Mutating a nanobody against HypA

A leucine on a strand of the target offers a binder both a nonpolar side chain to lean on and a backbone to hydrogen-bond with. The target is the hydrogenase maturation factor HypA from Gammaproteobacteria, and the binder is a nanobody of 117 residues. All structures here, and all judgments of whether a mutation strengthens, weakens or preserves binding, are computed rather than measured.

Target sequence: MHELSLCRALIDQLQQQAAVSGFSRVTQIWLEVGVLAAVVPEAMQFGFEAASHGTLAQGAQLHIIRLPAEAYCRACGVKTDIQQRYQPCPHCGEFQLEVVSGETLSVRELEVE

Starting nanobody: QVQLQESGGGLVQAGGSLRLSCAASGSISSLNEVGWYRQAPGKQRELVAVIKLFSIEYADSVKGRFTISRDNAKNTVYLQMDSLRPEDTAVYYCNAKNFIGGRREYWGQGTQVTVSS

Folding the sequences together gives this model.
Amino acid sequence: MHELSLCRALIDQLQQQAAVSGFSRVTQIWLEVGVLAAVVPEAMQFGFEAASHGTLAQGAQLHIIRLPAEAYCRACGVKTDIQQRYQPCPHCGEFQLEVVSGETLSVRELEVE
Amino acid sequence: QVQLQESGGGLVQAGGSLRLSCAASGSISSLNEVGWYRQAPGKQRELVAVIKLFSIEYADSVKGRFTISRDNAKNTVYLQMDSLRPEDTAVYYCNAKNFIGGRREYWGQGTQVTVSS
Repeated sequence: MHELSLCRALIDQLQQQAAVSGFSRVTQIWLEVGVLAAVVPEAMQFGFEAASHGTLAQGAQLHIIRLPAEAYCRACGVKTDIQQRYQPCPHCGEFQLEVVSGETLSVRELEVE
Repeated sequence: QVQLQESGGGLVQAGGSLRLSCAASGSISSLNEVGWYRQAPGKQRELVAVIKLFSIEYADSVKGRFTISRDNAKNTVYLQMDSLRPEDTAVYYCNAKNFIGGRREYWGQGTQVTVSS
């Protein structure tokens, strides 16, 4: 899945929510993006600008909030922040990390008209 | 104002099943996150399952055993709990968040689930 397709899906979901919630325009969007979500923030910004033309989200400001990822090391029992899914534990060096969080892509908040 | 009412809790034997329901006053379809949290005595409240706009998330401890769903026509969120264990004993809380025009959060009063060995 690539960033432009994600932006189109986001805008489709906003259109569906607009019908239910009774708003007609989106002015600001805050997205939470985990570091392990395989999403490039700059590509999301450019993809959003392209996908939003002619939609309720045209001209909306997209705010991307990077969330840290966490993993539990089964070897030493430490919970630690990680940057990559398949990295050694920063504490003990073993490849025993179990990802706990950091794979999300979600809307945190909308401003609408 | 949205009010959330849980039901379906009770006492069940280990290995058994329960289905929790959360009925909302007001339209739950305008809420962007709906979910279940739980709190065992002496522990912090923890996420069990949540429906978000693009995803459904489960705590690792319940994956494969619990299923969250929503029925917007009935204004209800469900938690199907299968293969219950004594460790699942807790008060279960329904939670809903609305992110349109600010972020507002709503909690139910909780329903007790007790899993006996």

Residues are numbered sequentially along each chain, without an antibody numbering scheme. That leucine is target Leu110, and the binder's CDR3 loop, from Phe99 to Arg103, lies along its strand. In CDR2, binder Leu53 and Phe54 reach a neighboring target helix.

Trial 1 makes Ser29→Met in the binder's CDR1, where the serine only grazes target Gln17 and Val20. Predicted engagement of the target wanes relative to the starting design. The variant cannot be placed reliably on the target, so there are no contacts to explain the loss.

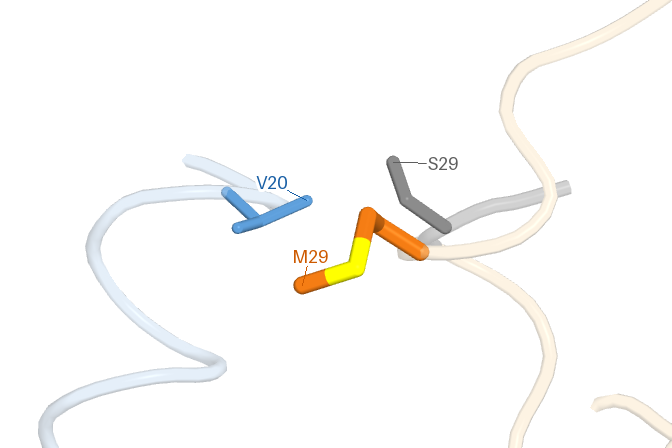
Ser29→Met near target Val20, with the variant overlaid on the earlier design's pose, the old side chain in gray, the new one in orange and the target in blue. Dashes in these pictures mark polar contacts in a single prediction; only those that persist from model to model count as bonds in the text.

Trial 2 makes Leu53→Ile in CDR2. The leucine rests against target Gln13 on the helix and Val107 on the strand. The variant is predicted to be about as good a binder as the best design so far, and it is not kept. Isoleucine reaches the same partners, plausibly because it matches leucine in size and nonpolar character.

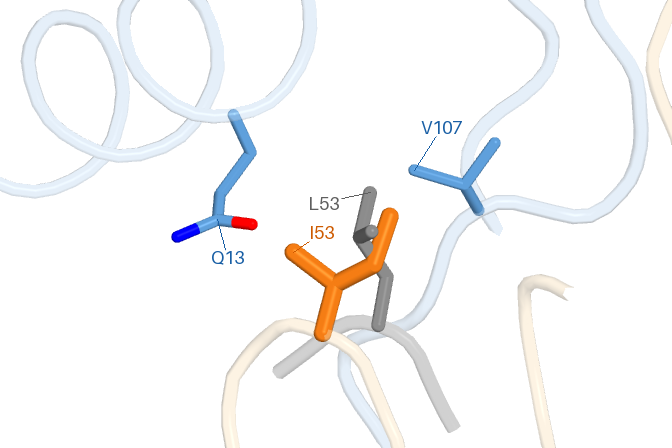
Leu53→Ile with target Gln13 and Val107.

Trial 3 makes Phe54→Leu in CDR2, replacing a ring that lies against Ala9 and Leu10 of the target helix. With this mutation, the modelled binder appears to hold the target far more tightly. Leu54 keeps the contact with Leu10 and gives up Ala9. A smaller, more flexible side chain may seat better against the helix, although the contacts alone do not explain so large a gain. This variant becomes the best design so far, and Leu54 is carried forward.

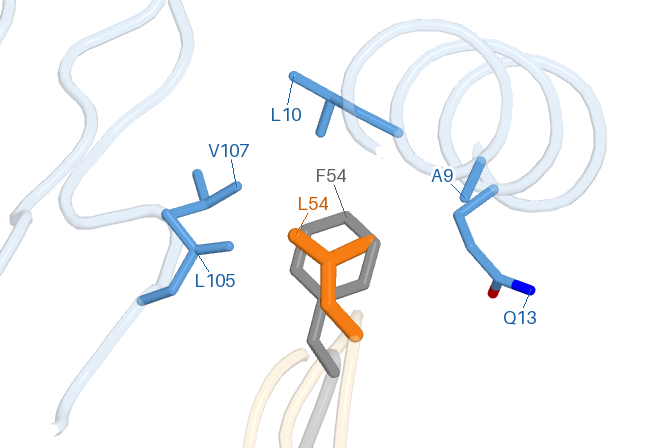
Phe54→Leu with target Ala9, Leu10, Gln13, Leu105 and Val107.

Trial 4 makes Gly101→Phe in CDR3, where the glycine's backbone hydrogen-bonds to the backbone of target Leu110. The mutation is expected to make the nanobody a far looser binder than the best design so far. No dependable binding arrangement emerges. One possibility is that a bulky ring cannot be accommodated while the loop stays paired with the strand.

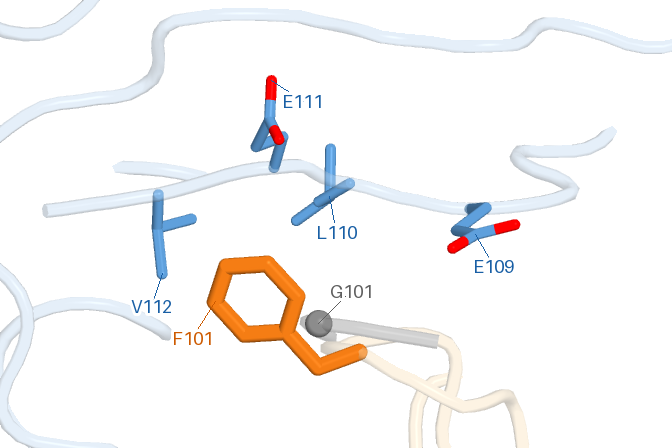
Gly101→Phe with target Glu109, Leu110, Glu111 and Val112.

Trial 5 makes Arg103→Tyr in CDR3. The arginine lies against target Arg108 and hydrogen-bonds to its backbone. The prediction marks this variant as affinity-lowering. Tyr103 only brushes target Arg108 and Glu109, and binder Gly102 loses its hydrogen bond to Glu109. A rigid ring probably cannot reproduce arginine's long, flexible reach to the backbone.

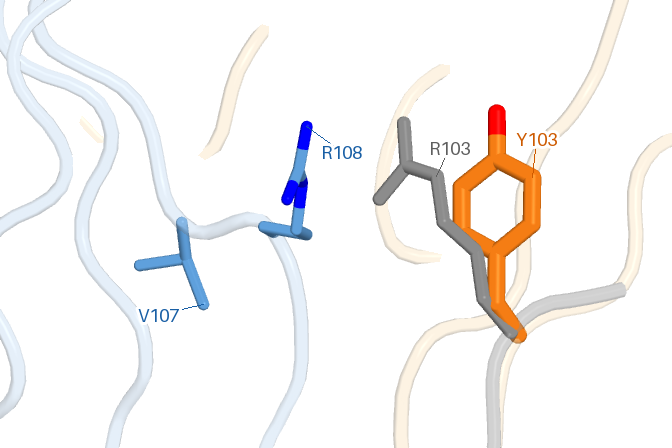
Arg103→Tyr with target Val107 and Arg108.

Trial 6 makes Lys52→Pro in CDR2, where the lysine has only faint contact with target Thr104 and Ser106. Computed affinity declines steeply. Pro52 retains a light touch on Ser106, and so small a change in contact hardly accounts for the drop. Proline restricts the backbone and lacks an amide hydrogen, so it may distort the loop that presents binder Leu53 and Leu54.

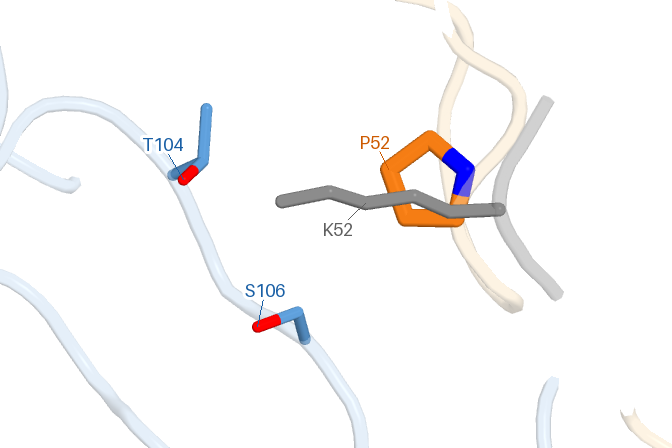
Lys52→Pro with target Thr104 and Ser106.

Trial 7 repeats Leu53→Ile, now beside Leu54, with the original leucine still resting on target Gln13 and Val107. Modelled engagement of the target weakens. Ile53 keeps both partners, but binder Phe99 loses its packing against target Leu110, as does binder Arg103 against target Arg108. Isoleucine branches close to the backbone and may shift how the whole binder sits. A swap that is neutral beside Phe54 can thus carry a cost beside Leu54.

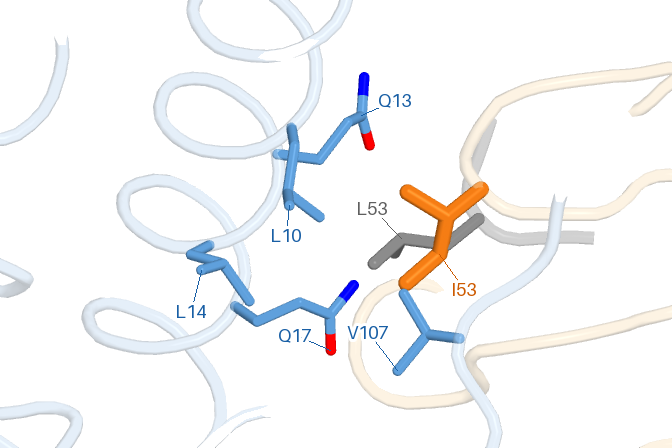
Leu53→Ile with target Leu10, Gln13, Leu14, Gln17 and Val107.

Trial 8 makes Glu33→Thr in CDR1, where the glutamate just skims target Ser106 and Val107. The variant is predicted to be a much worse binder than the best design so far. Its position on the target is uncertain. Since the glutamate has so little direct contact, it may matter by supporting the binder's own loops.

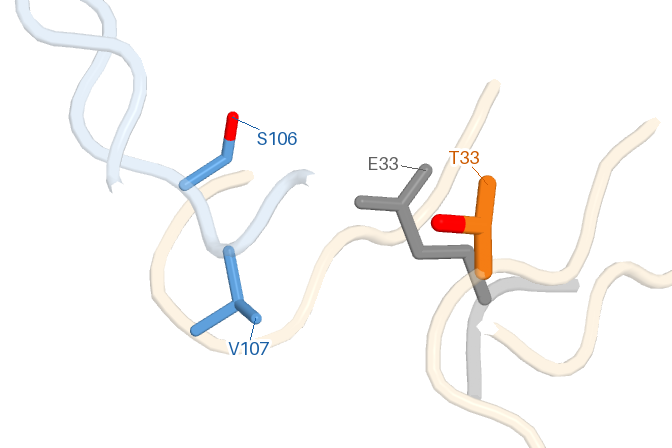
Glu33→Thr with target Ser106 and Val107.

Trial 9 returns to Ser29→Met, this time in the Leu54 design, where the serine's backbone hydrogen-bonds to target Gln17. With methionine, the modelled binder appears to hold the target about as tightly, and the mutation is not kept. Met29 settles against target Val20 and the hydrogen bond disappears, which suggests a roughly even trade of polar for nonpolar contact.

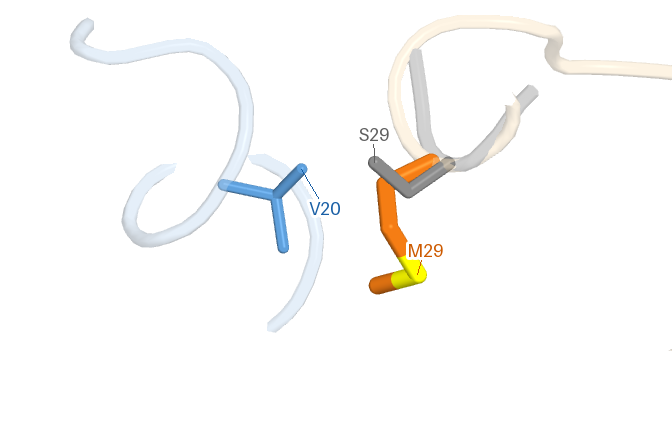
Ser29→Met with target Val20.

Trial 10 makes Gly102→Tyr in CDR3, where the glycine hydrogen-bonds through its backbone to target Glu109. The mutation is expected to leave the binder much looser than the best design so far. Tyr102 loses that bond and scarcely meets Glu109. Glycine permits backbone angles that other residues resist, and the loop may need that freedom here.

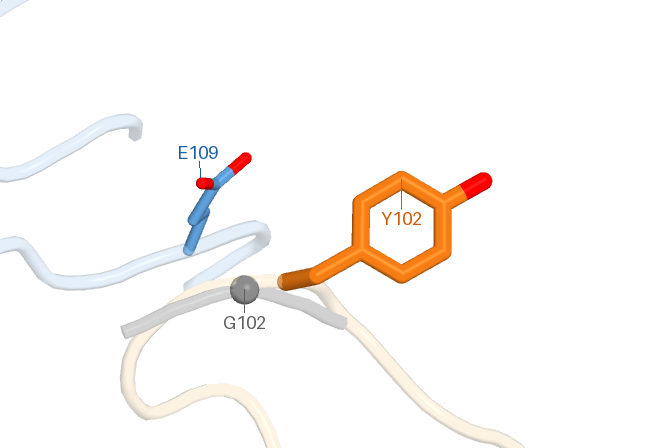
Gly102→Tyr with target Glu109.

Trial 11 makes Lys52→Ile, replacing the CDR2 lysine that grazes target Thr104 and Ser106. The variant is computed to be strongly affinity-lowering, and it has no trustworthy placement on the target. Because isoleucine also fares badly, proline's unusual backbone is unlikely to be the whole explanation at this position. Lysine's charge or flexibility may be what both replacements lack.

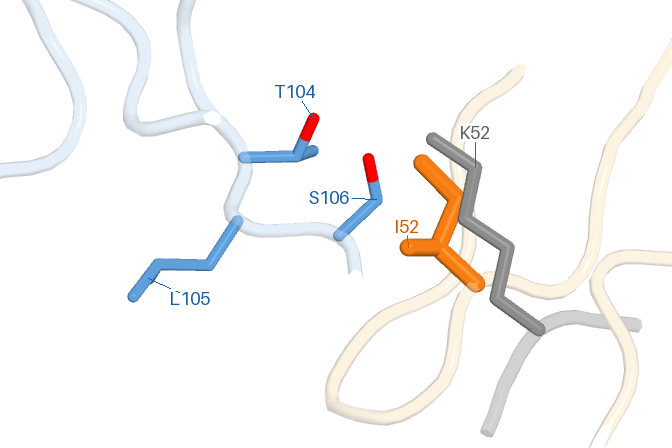
Lys52→Ile with target Thr104, Leu105 and Ser106.

Trial 12 makes Ser29→Gly, removing the side chain from the CDR1 residue whose backbone bonds to target Gln17. Predicted affinity holds about steady, and serine stays in the design. Gly29 forms the same hydrogen bond, consistent with an interaction that needs no serine hydroxyl.

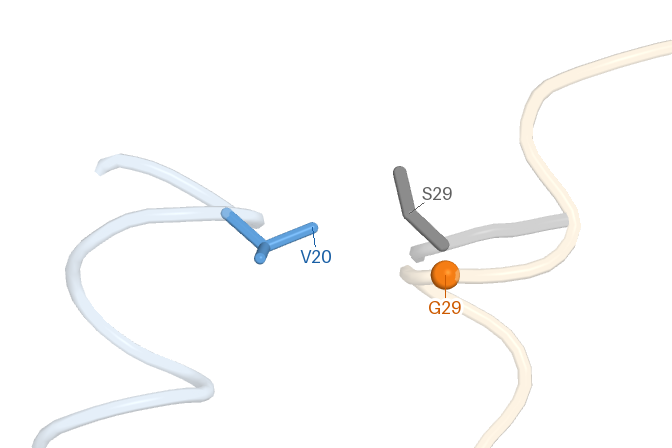
Ser29→Gly with target Val20.

Trial 13 makes Ser29→Leu, again starting from the serine with its backbone bond to target Gln17. Computed engagement of the target diminishes. Leu29 finds no lasting contact with the target. It seems to give up the hydrogen bond without the compensation that the longer, unbranched methionine finds at target Val20 in the same background.

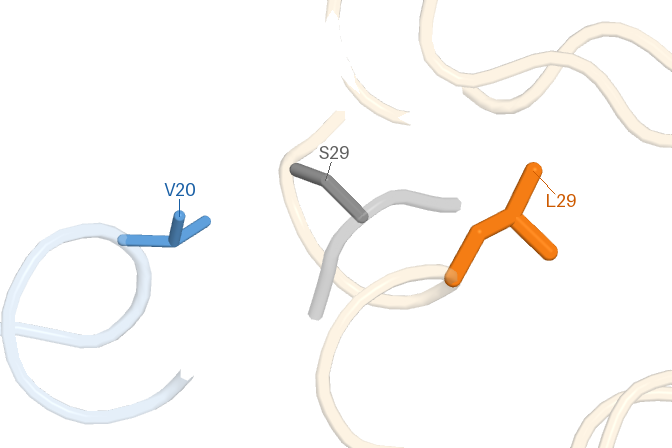
Ser29→Leu with target Val20.

Trial 14 makes Arg103→Asp, reversing the charge of the CDR3 residue that leans on target Arg108 and bonds to its backbone. The variant is predicted to be a far poorer binder than the best design so far. Asp103 has only marginal contact with Arg108. An acid might seem to suit an arginine neighbor, but aspartate is short and cannot donate a hydrogen bond to a backbone carbonyl, which probably matters more.

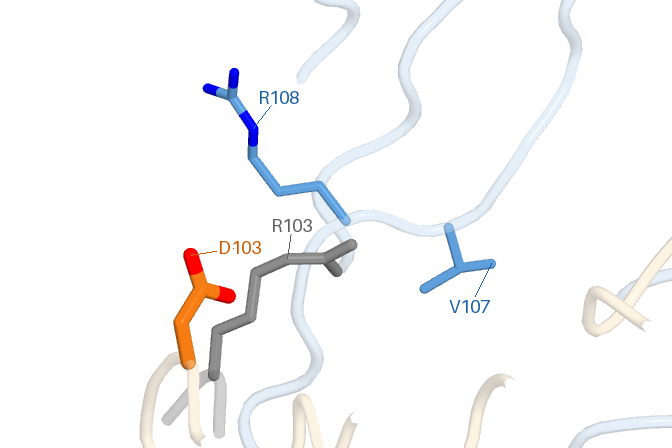
Arg103→Asp with target Val107 and Arg108.

Trial 15 makes Arg103→Glu, putting a longer acid in place of the arginine that contacts target Arg108. With glutamate, the modelled binder appears to hold the target less tightly. Glu103 hardly reaches Arg108, and binder Ile100 loses its packing against target Val112. The extra length may soften the penalty seen with aspartate, but the backbone hydrogen bond is still missing.

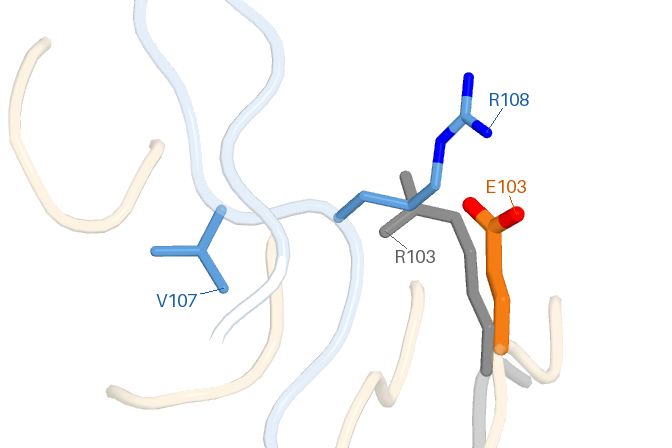
Arg103→Glu with target Val107 and Arg108.

Trial 16 makes Glu33→Gly, removing the CDR1 side chain that lightly touches target Ser106 and Val107. The mutation is expected to produce a far looser binder than the best design so far. As with threonine, no reliable complex emerges. Both results point to a role for the glutamate itself, though its sparse target contacts do not reveal what that role is.

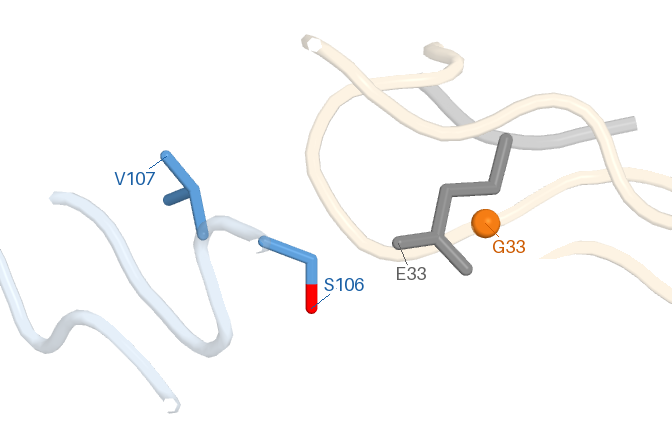
Glu33→Gly with target Ser106 and Val107.

Trial 17 makes Gly102→Asp at the CDR3 glycine whose backbone bonds to target Glu109. The prediction classes this variant as sharply affinity-lowering. Asp102 has no stable target contact, and binder Phe99 no longer rests on target Arg108. Repulsion from Glu109 could contribute, but uncharged tyrosine is also costly here, so the loss of glycine's small size or flexibility is the likelier shared cause.

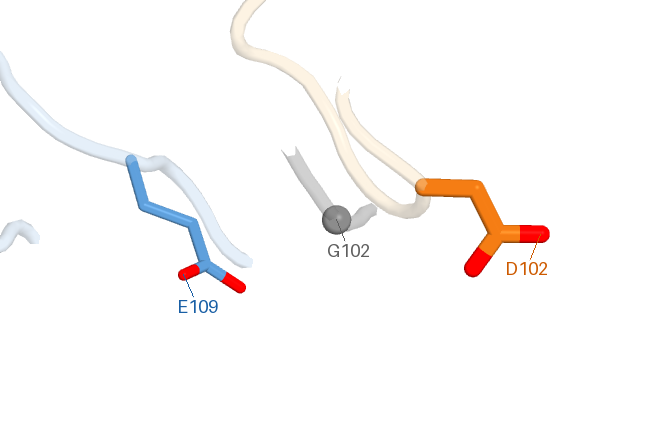
Gly102→Asp with target Glu109.

Trial 18 makes Phe99→Val in CDR3. The phenylalanine spreads across target Val107, Arg108, Glu109 and Leu110, and its backbone pairs with that of Leu110. Computed affinity declines. Val99 preserves the backbone bond and the packing against Arg108 and Leu110, but loses Val107 and Glu109. The smaller side chain apparently covers too little of the strand.

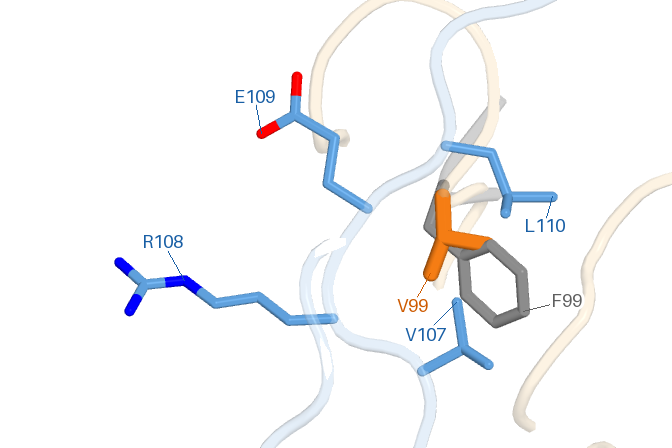
Phe99→Val with target Val107, Arg108, Glu109 and Leu110.

Trial 19 makes Gly101→Asn at the CDR3 glycine that pairs with the backbone of target Leu110. Predicted engagement of the target intensifies, and the mutation is kept. Asn101 retains that pairing and adds a hydrogen bond to the backbone of target Val112. Elsewhere, binder Leu53 gains packing against target Gln17, and binder Arg103 against target Glu109. A compact amide seems to extend the hydrogen bonding along the strand in a way that phenylalanine's ring cannot.

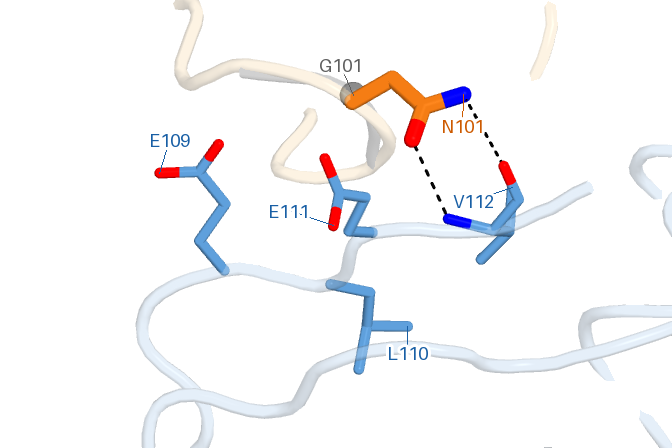
Gly101→Asn with target Glu109, Leu110, Glu111 and Val112.

The best design overall carries Phe54→Leu and Gly101→Asn. It is predicted to bind far better than the starting nanobody, with moderate confidence in the modelled interface.

Final nanobody: QVQLQESGGGLVQAGGSLRLSCAASGSISSLNEVGWYRQAPGKQRELVAVIKLLSIEYADSVKGRFTISRDNAKNTVYLQMDSLRPEDTAVYYCNAKNFINGRREYWGQGTQVTVSS

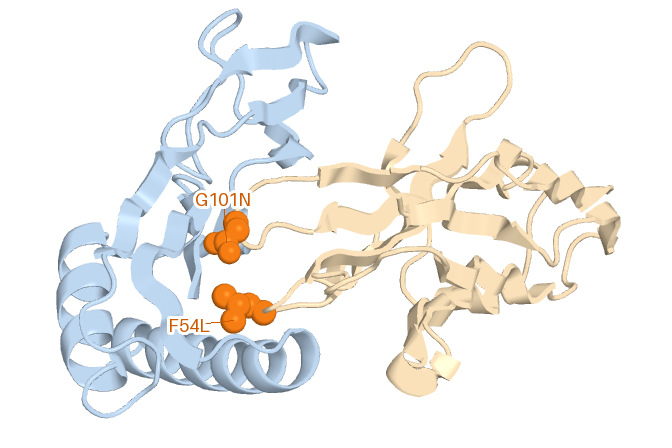
The whole final complex, with the target in pale blue, the binder in pale orange and the side chains from Phe54→Leu and Gly101→Asn as orange spheres.

The predictions favor a binder whose CDR3 follows the target strand from Val107 to Val112 and hydrogen-bonds to its backbone. Among the residues tried, that means a broad aromatic side chain at binder position 99, asparagine at 101, glycine at 102 and arginine at 103, despite the like charge of target Arg108 nearby. Binder Ile100, never mutated, adds nonpolar contact with target Phe23 and Val112.

Against the target helix, the predictions favor leucines at binder positions 53 and 54, while the untested Ser30 and Asn32 of CDR1 hydrogen-bond to target Gln17 in the final model. Binder position 29 accepts glycine or methionine in the Leu54 background, with no predicted gain, but leucine there is disfavored.

The predictions argue against aromatic rings at binder positions 101 to 103, acids at 102 or 103, and shrinking Phe99 to valine. They also favor keeping binder Glu33 and Lys52, which hardly touch the target yet suffer a large loss of predicted binding with every replacement tried.